User: The target is a cyclic nucleotide-gated potassium channel from Fundidesulfovibrio.

Target sequence: MDYETTEDLFHDPDVGPKLLEMVDGSTWAKDFSEDDVKRLCRYLRLTRHERGSVVFAEGDPDDSMAIILEGSIEITKKDTSPEHKPKCLVRIGPGRAFGELALIEGPPRSATARALDGVSLLVLSRVNYERLCAKDLKLALKVTTNIARLMSFRLRNTSVKLVEYL

Starting binder: GDEEIEAFILQSIEFALNFQEEGEELTLTVDYDKEENILTVIADLYNVDNKEIIVELIFTYELEQ

In silico complex, binder last:
């Protein structure tokens, strides 16, 4: 079933203006024009999640990327290793994208995402990403290039500052 | 000992780097609870220009006694 059909969210007053503000400072939409955002909105789906609800669970066959429009997401991973395995909790706020690696590499989800407060997400499914690639090659190239720049930057030019608080 | 703590800090850095985007820096805060033998590492990714934290990762390690 093609769950990933989209509406044109650009003209939704609760979505378009917020998304335009977000792209100015975002890596995932670097060098996007307003027209790029308008065209991208045709491939996005808005979802809303109440505080405490599970957006997706570890192991799910989900390969979507999401942009946080409102609220915060907490990401956790089950501890299945014996003693001394770290537990990790990740919190991500508005303007940030997550799941872009799953969009490229595919399922399953390696972690659980939970809404910390009321959350609105703009979701780019694998199916709609493929439609974007087929129908709007110039925009698809921008999206793909920005994902690749993020991955490349993480691998080669990461800055790390250590702050001890003891 | 010190080698175990250093290893967990390095593991925390390695994992947190998967979330880093251009224009962000990673800051670590380390806390060690001697009574519970628990190491807590907080990794914050923040925008260097305005110091807003965008991603926060909290690692908890239970060390060997």
């Amino acid at each position: 079933m093609d769950y990933e059909t989209t509406e044109d969210l650009f003209h939704d007053p609760d979505v378009g203006p917020k998304l335009l503000e977000m792209v100015d400072g975002s890596t995932w939409a670097k060098d996007f024009s307003e027209d790029d955002v308008k065209r991208l909105c045709r491939y996005l789906r808005l979802t809303r999640h109440e505080r405490g609800s599970v957006v997706f669970a570890e192991g799910d066959p989900d390969d979507s990327m999401a942009i946080i429009l409102e609220g915060s997401i907490e990401i956790t991973k089950k501890d299945t290793s014996p003693e001394h395995k770290p537990k990790c909790l990740v919190r991500i706020g508005p303007g940030r994208a997550f799941g872009e690696l799953a969009l490229i590499e595919g399922p399953p989800r390696s972690a659980t995402a939970r809404a910390l407060d009321g959350v609105s997400l703009l979701v780019l499914s694998r199916v709609n990403y493929e439609r974007l690639c087929a129908k709007d090659l110039k925009l698809a190239l921008k999206v793909t290039t920005n994902i690749a720049r993020l991955m490349s930057f993480r691998l080669r030019n990461t800055s790390v500052k250590l702050v001890e608080y003891l | 000992g010190d080698e175990e703590i250093e290893a967990f800090i390095l593991q925390s850095i390695e994992f947190a780097l998967n979330f880093q985007e251009e224009g962000e820096e990673l800051t670590l805060t380390v806390d060690y609870d001697k009574e519970e033998n628990i190491l807590t590492v907080i990794a914050d990714l923040y925008n260097v220009d305005n110091k807003e934290i965008i991603v926060e990762l909290i690692f908890t390690y239970e060390l060997e006694q």

All structures and binding outcomes here are computed predictions, not experimental measurements.

What does Glu21→Leu do? This binder loop glutamate hydrogen-bonds to target Thr27, forms a salt bridge with Arg96 and touches Leu150.

Model: Predicted binding is about the same, so Glu21 stays. Leucine lies against target Trp28, Arg96 and Phe153, while binder Glu22 and Asn47 gain hydrogen bonds to the target. These gains may offset the lost polar contacts.

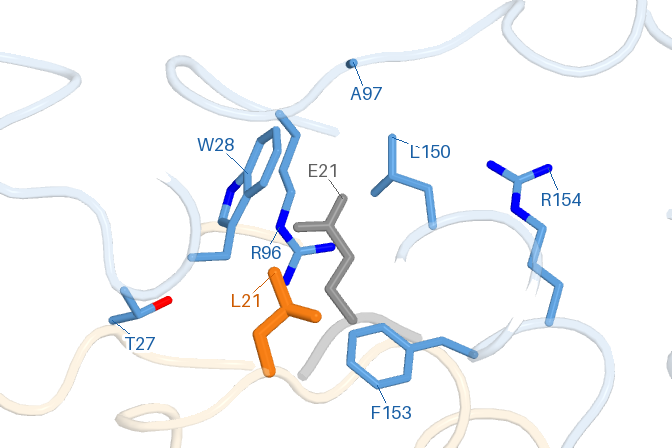
Glu21→Leu, with the old side chain gray, the new one orange, and target residues including Trp28, Arg96 and Phe153 blue. These views use one predicted model apiece and draw its polar contacts as dashes; the text goes by what most predictions agree on, which may be fewer bonds.

User: What about Leu45→Phe, Val55→Asn and Leu57→Phe? In the binder's third strand, Val55 touches target Ile92, and Leu57 touches target Cys88 and Val90. Leu45 has no regular target partner.

Model: This variant is predicted to bind much more weakly and cannot be placed reliably on the target. Added polarity or bulk may disturb the strand's fit or the binder's core, but no single mutation can be blamed.

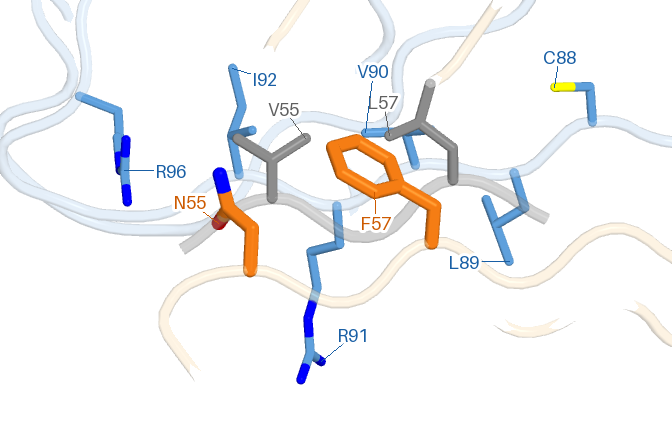
Leu57→Phe and Val55→Asn near target Cys88, Val90 and Ile92.

User: And Gln20→Leu, Glu21→Asp and Ile54→Asp? Gln20 contacts target Phe153 and Arg154, Glu21 bridges to target Arg96, and Ile54 touches that arginine while pairing its backbone with target Gly93.

Model: Together they are expected to hurt. No dependable binding position emerges, so the cause is uncertain, though the shorter Asp21 might not reach glutamate's partners.

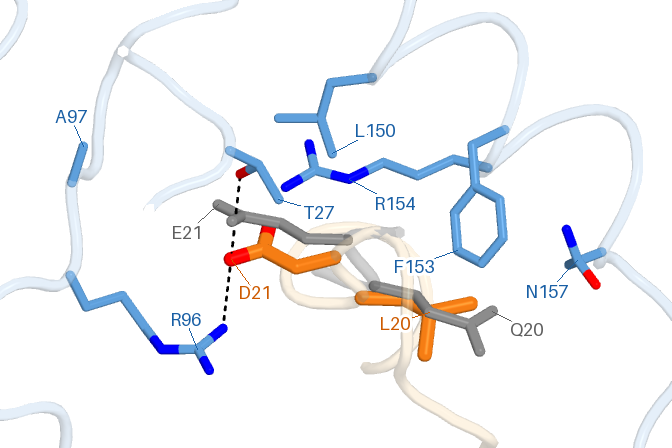
Glu21→Asp and Gln20→Leu near target Thr27, Arg96, Phe153 and Arg154.

User: Binder Glu24, in the first strand, also forms a salt bridge with target Arg96. How does Glu24→Tyr fare?

Model: The modelled interface deteriorates, and the binder's placement becomes uncertain. Neutral tyrosine cannot balance arginine's charge, which probably matters here.

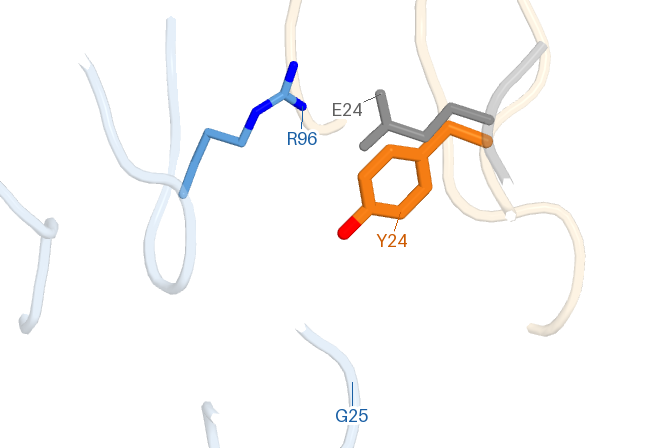
Glu24→Tyr near target Gly25 and Arg96, with the variant overlaid on the earlier pose.

User: What about Asn50→Arg, at a binder loop position with no lasting target contact?

Model: It is predicted to bind more tightly and becomes the best design so far. Arg50 has no consistent partner either, so the contacts do not explain the gain.

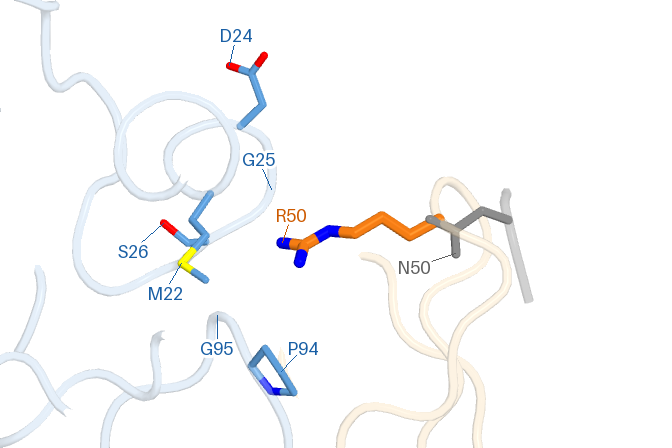
Asn50→Arg near target Met22, Asp24 and Pro94, with the old binder overlaid on the new pose.

User: With Arg50 in place, what do Glu22→Tyr and Ile58→Leu do? Binder loop residue Glu22 forms a salt bridge with target Lys30 and touches Phe153. Third-strand Ile58 meets target Leu89 through both backbone and side chain.

Model: They are expected to hurt badly, leaving no trustworthy pose. The lost charge pair could contribute, as could losing a beta-branched side chain suited to strands.

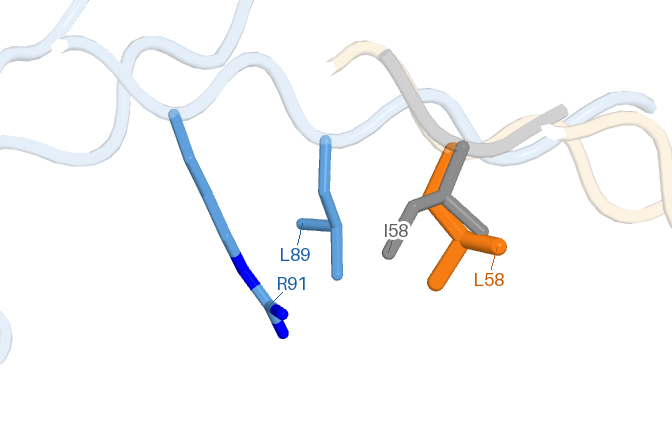
Ile58→Leu beside target Leu89 and Arg91.

User: How about Gln20→Leu with Leu57→Met? Gln20 now only grazes target Phe153 and Arg154, while Leu57 rests on target Cys88 and Val90.

Model: Predicted binding weakens. Leu20 brushes target Phe153, Met57 makes only light contact with target Cys88 and Leu89, and binder Phe19 leaves target Val90. Looser packing here may outweigh contacts gained elsewhere.

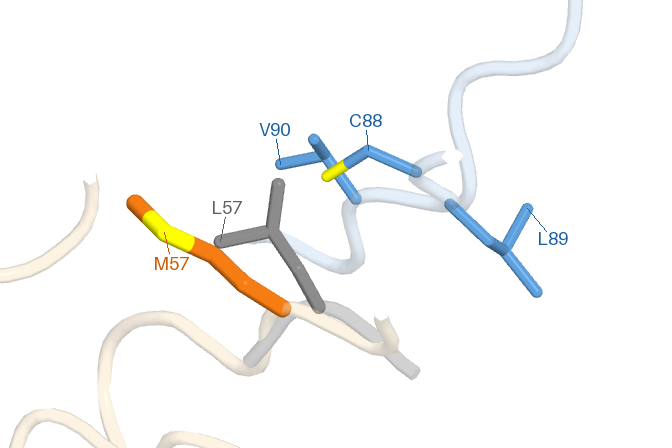
Leu57→Met beside target Cys88, Leu89 and Val90.

User: And Gln11→Asp, Glu21→Tyr and Tyr61→Leu? Gln11, in the helix, skims target Pro86, which third-strand Tyr61 also contacts. Glu21 bonds to target Thr27 and has salt bridges to Arg96 and Arg154.

Model: The modelled interface deteriorates sharply, and the binder shifts. Asp11 grazes target Leu162, Tyr21 meets target Trp28 and Arg96, and Leu61 meets target His84 and Pro86. Lost salt bridges may contribute, but leucine was tolerated at position 21, so tyrosine's bulk or the other mutations could be responsible.

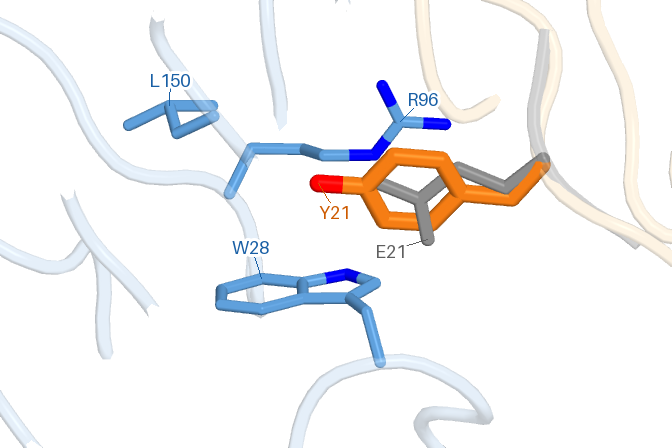
Glu21→Tyr near target Trp28, Arg96 and Leu150, with the old binder overlaid on the new pose.

User: Third-strand Thr60 pairs its backbone with target Lys87. What does Thr60→Asp do?

Model: It is expected to help and is carried forward. The backbone bond persists, binder Leu10 and Leu17 reach target Leu166 and Leu162, and binder Gln20 bonds to target Asn157. A negative charge may suit the nearby lysine, although no salt bridge appears.

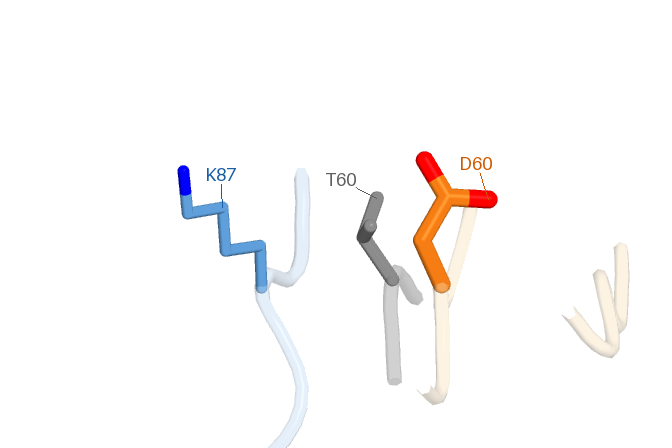
Thr60→Asp beside target Lys87.

User: What about adding only Ile54→Asp? Ile54 still pairs with target Gly93 and touches Arg96.

Model: Predicted binding is essentially unchanged, so the mutation is not kept. Asp54 preserves both contacts. Binder Arg50 gains bonds to the backbone of target Asp24 and Gly25, while the binder's helix loses hydrophobic contacts, perhaps an even trade.

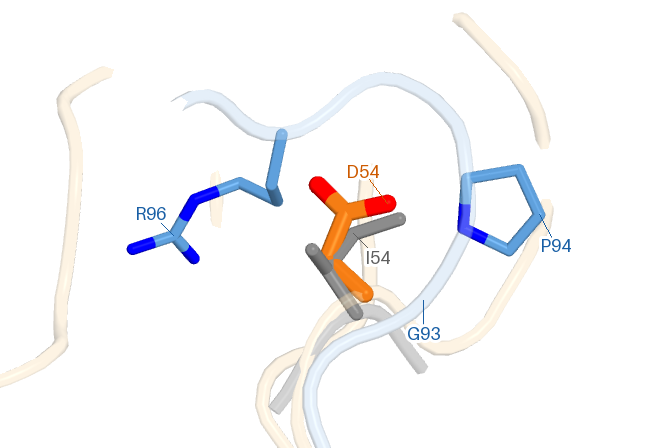
Ile54→Asp beside target Gly93, Pro94 and Arg96.

User: And Asn18→Gln? This binder helix residue lightly touches target Arg154 and Thr158.

Model: The variant is predicted to bind more weakly. Gln18 makes a backbone hydrogen bond with target Arg154, and binder Glu22 bridges to target Lys30, but packing against target Gly25 and Leu89 is lost. The longer side chain may unsettle the fit elsewhere.

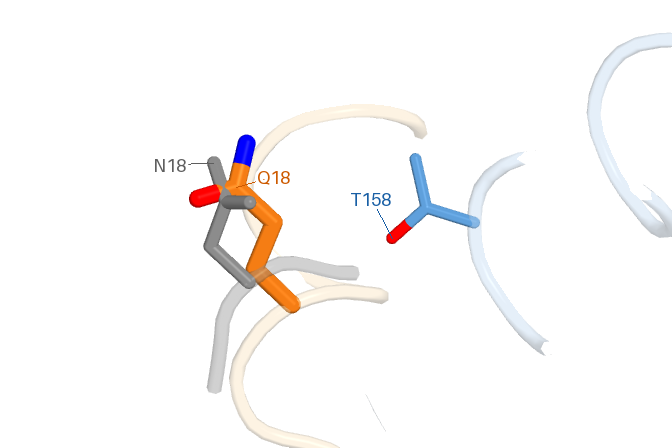
Asn18→Gln beside target Thr158.

User: Phe15, in the same helix, rests against target Cys88. How does Phe15→Ile fare?

Model: It is expected to hurt. Ile15 touches target Leu162 instead, and neighboring helix residues lose target Lys161, Tyr165 and Leu166. In this pose, the larger ring may help position the helix.

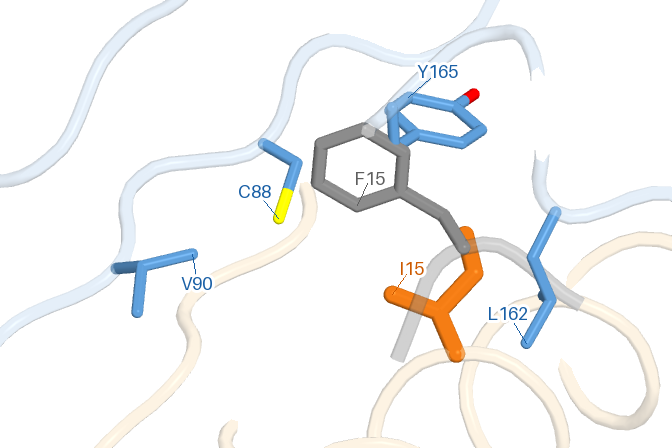
Phe15→Ile among target Cys88, Val90, Leu162 and Tyr165.

User: What if Ile54→Asp comes with Asp60→Thr? The old residues pair backbones with target Gly93 and Lys87, respectively.

Model: The modelled interface improves, making this the best design so far. Both backbone bonds remain, and binder Arg50 exchanges its bond to target Pro94 for bonds to Asp24, Gly25 and Ser26. Either aspartate thus seems useful alone, but their benefits do not add, and the contacts do not clearly say why.

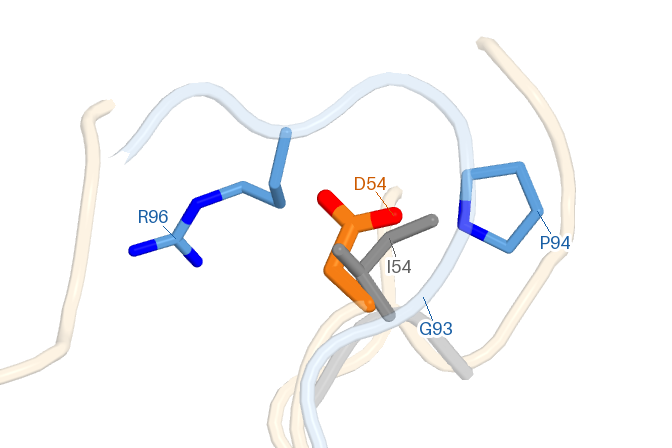
Ile54→Asp near target Gly93, Pro94 and Arg96.

User: From there, what do Leu28→Ala, Glu52→Arg and Thr60→Trp do? First-strand Leu28 grazes target Tyr165, third-strand Glu52 has no stable target contact, and Thr60 has only its backbone bond to target Lys87.

Model: This variant is predicted to bind more tightly, and all three are kept. In a shifted pose, Trp60 retains the backbone bond and covers target Lys87, Cys88 and Leu89. Arg52 bonds to the backbone of target Pro94, Ala28 has no regular target contact, and binder Asn18 bonds to target Asn157. The broad indole ring plausibly adds useful packing, though its share is not isolated.

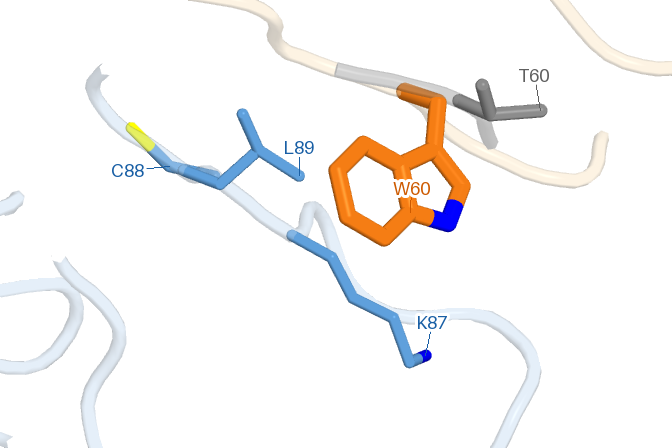
Thr60→Trp beside target Lys87, Cys88 and Leu89.

User: Binder Phe15 now lies against target Leu162 and Leu166. What does Phe15→Ile do here?

Model: The modelled interface holds about level, so Phe15 stays. Ile15 meets target Tyr165, while hydrogen bonds to target Asn157 and the Thr27 backbone disappear. The ring may matter less in this pose than when it faced target Cys88.

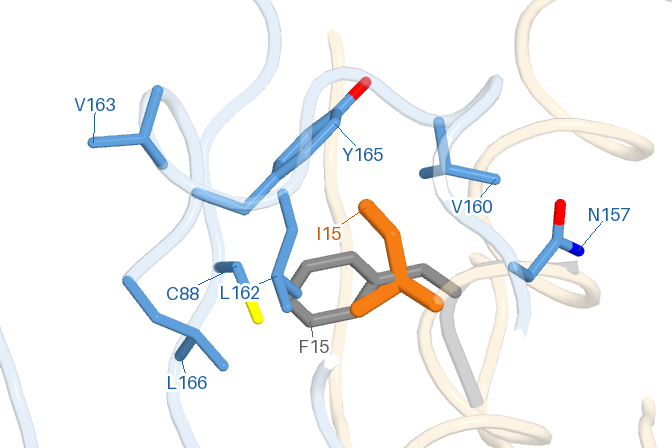
Phe15→Ile near target Leu162, Tyr165 and Leu166.

User: How about Gly23→Asp with Trp60→Thr? Loop residue Gly23 has no consistent target partner, and Trp60 spans target Lys87 to Leu89.

Model: The pair is expected to hurt. Asp23 just brushes target Gly25, and Thr60 keeps only the backbone bond. Lost ring packing is a likely cause, but replacing a flexible glycine could also strain the loop, where binder Glu21 loses its bond to the backbone of target Thr27.

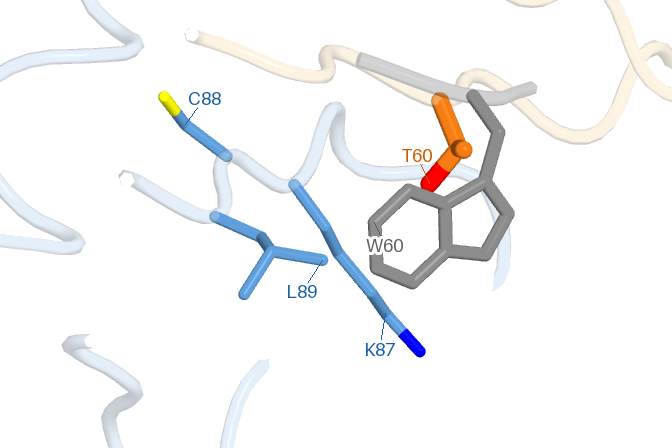
Trp60→Thr beside target Lys87, Cys88 and Leu89.

User: And Ile58→Ser with Trp60→Val? Both old side chains lie against target Leu89.

Model: Predicted binding is far weaker. Both backbone bonds survive, but neither new side chain packs against the target, and binder Phe8 and Asn18 lose target Pro86 and Asn157. This suggests that strand pairing needs hydrophobic support.

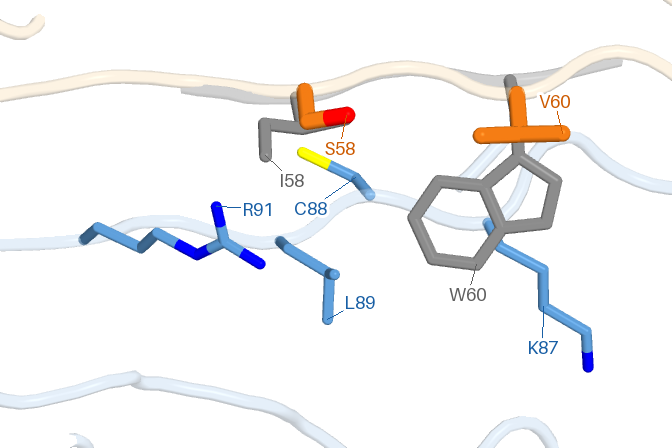
Trp60→Val and Ile58→Ser near target Lys87, Cys88, Leu89 and Arg91.

User: Which design is best overall?

Model: The one carrying Leu28→Ala, Asn50→Arg, Glu52→Arg, Ile54→Asp and Thr60→Trp. It is predicted to bind much more tightly than the start, with a confidently modelled interface.

Its sequence: GDEEIEAFILQSIEFALNFQEEGEELTATVDYDKEENILTVIADLYNVDRKRIDVELIFWYELEQ

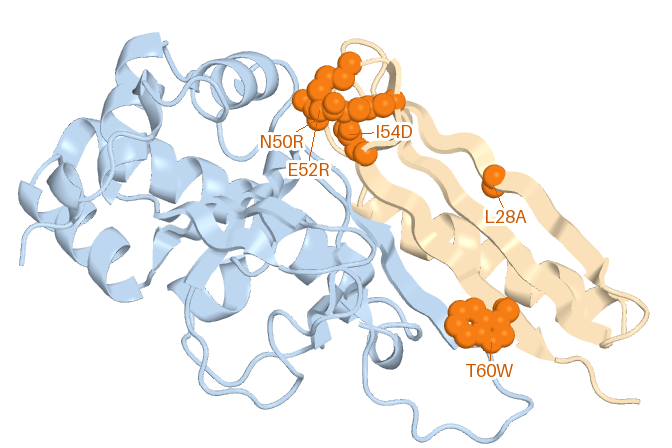
The whole final complex, with the target pale blue, the binder pale orange and side chains that differ from the start as orange spheres.

User: What does this target want from a binder?

Model: The predictions favor a strand whose positions 54, 56, 58 and 60 pair backbones with target Gly93, Arg91, Leu89 and Lys87. Binder Glu56 adds a salt bridge to target Arg91, while binder Leu57, Ile58, Phe59 and Trp60 supply hydrophobic cover. Variants that removed packing at 57, 58 or 60 fared worse, though each carried several mutations.

Around target Arg96, they favor glutamate over tyrosine at binder position 24, and either glutamate or leucine at 21. Arginines at binder positions 50 and 52 offer hydrogen bonds to target loop backbones. In the binder's helix, asparagine is preferred to glutamine at 18, and phenylalanine is the safer choice at 15.

The predictions discourage shrinking binder positions 58 and 60 together or removing the acid at 24, and they offer no extra benefit for aspartates at both 54 and 60. Positions 15, 54 and 60 respond differently as the rest of the binder changes, so each is best judged in the design that will carry it.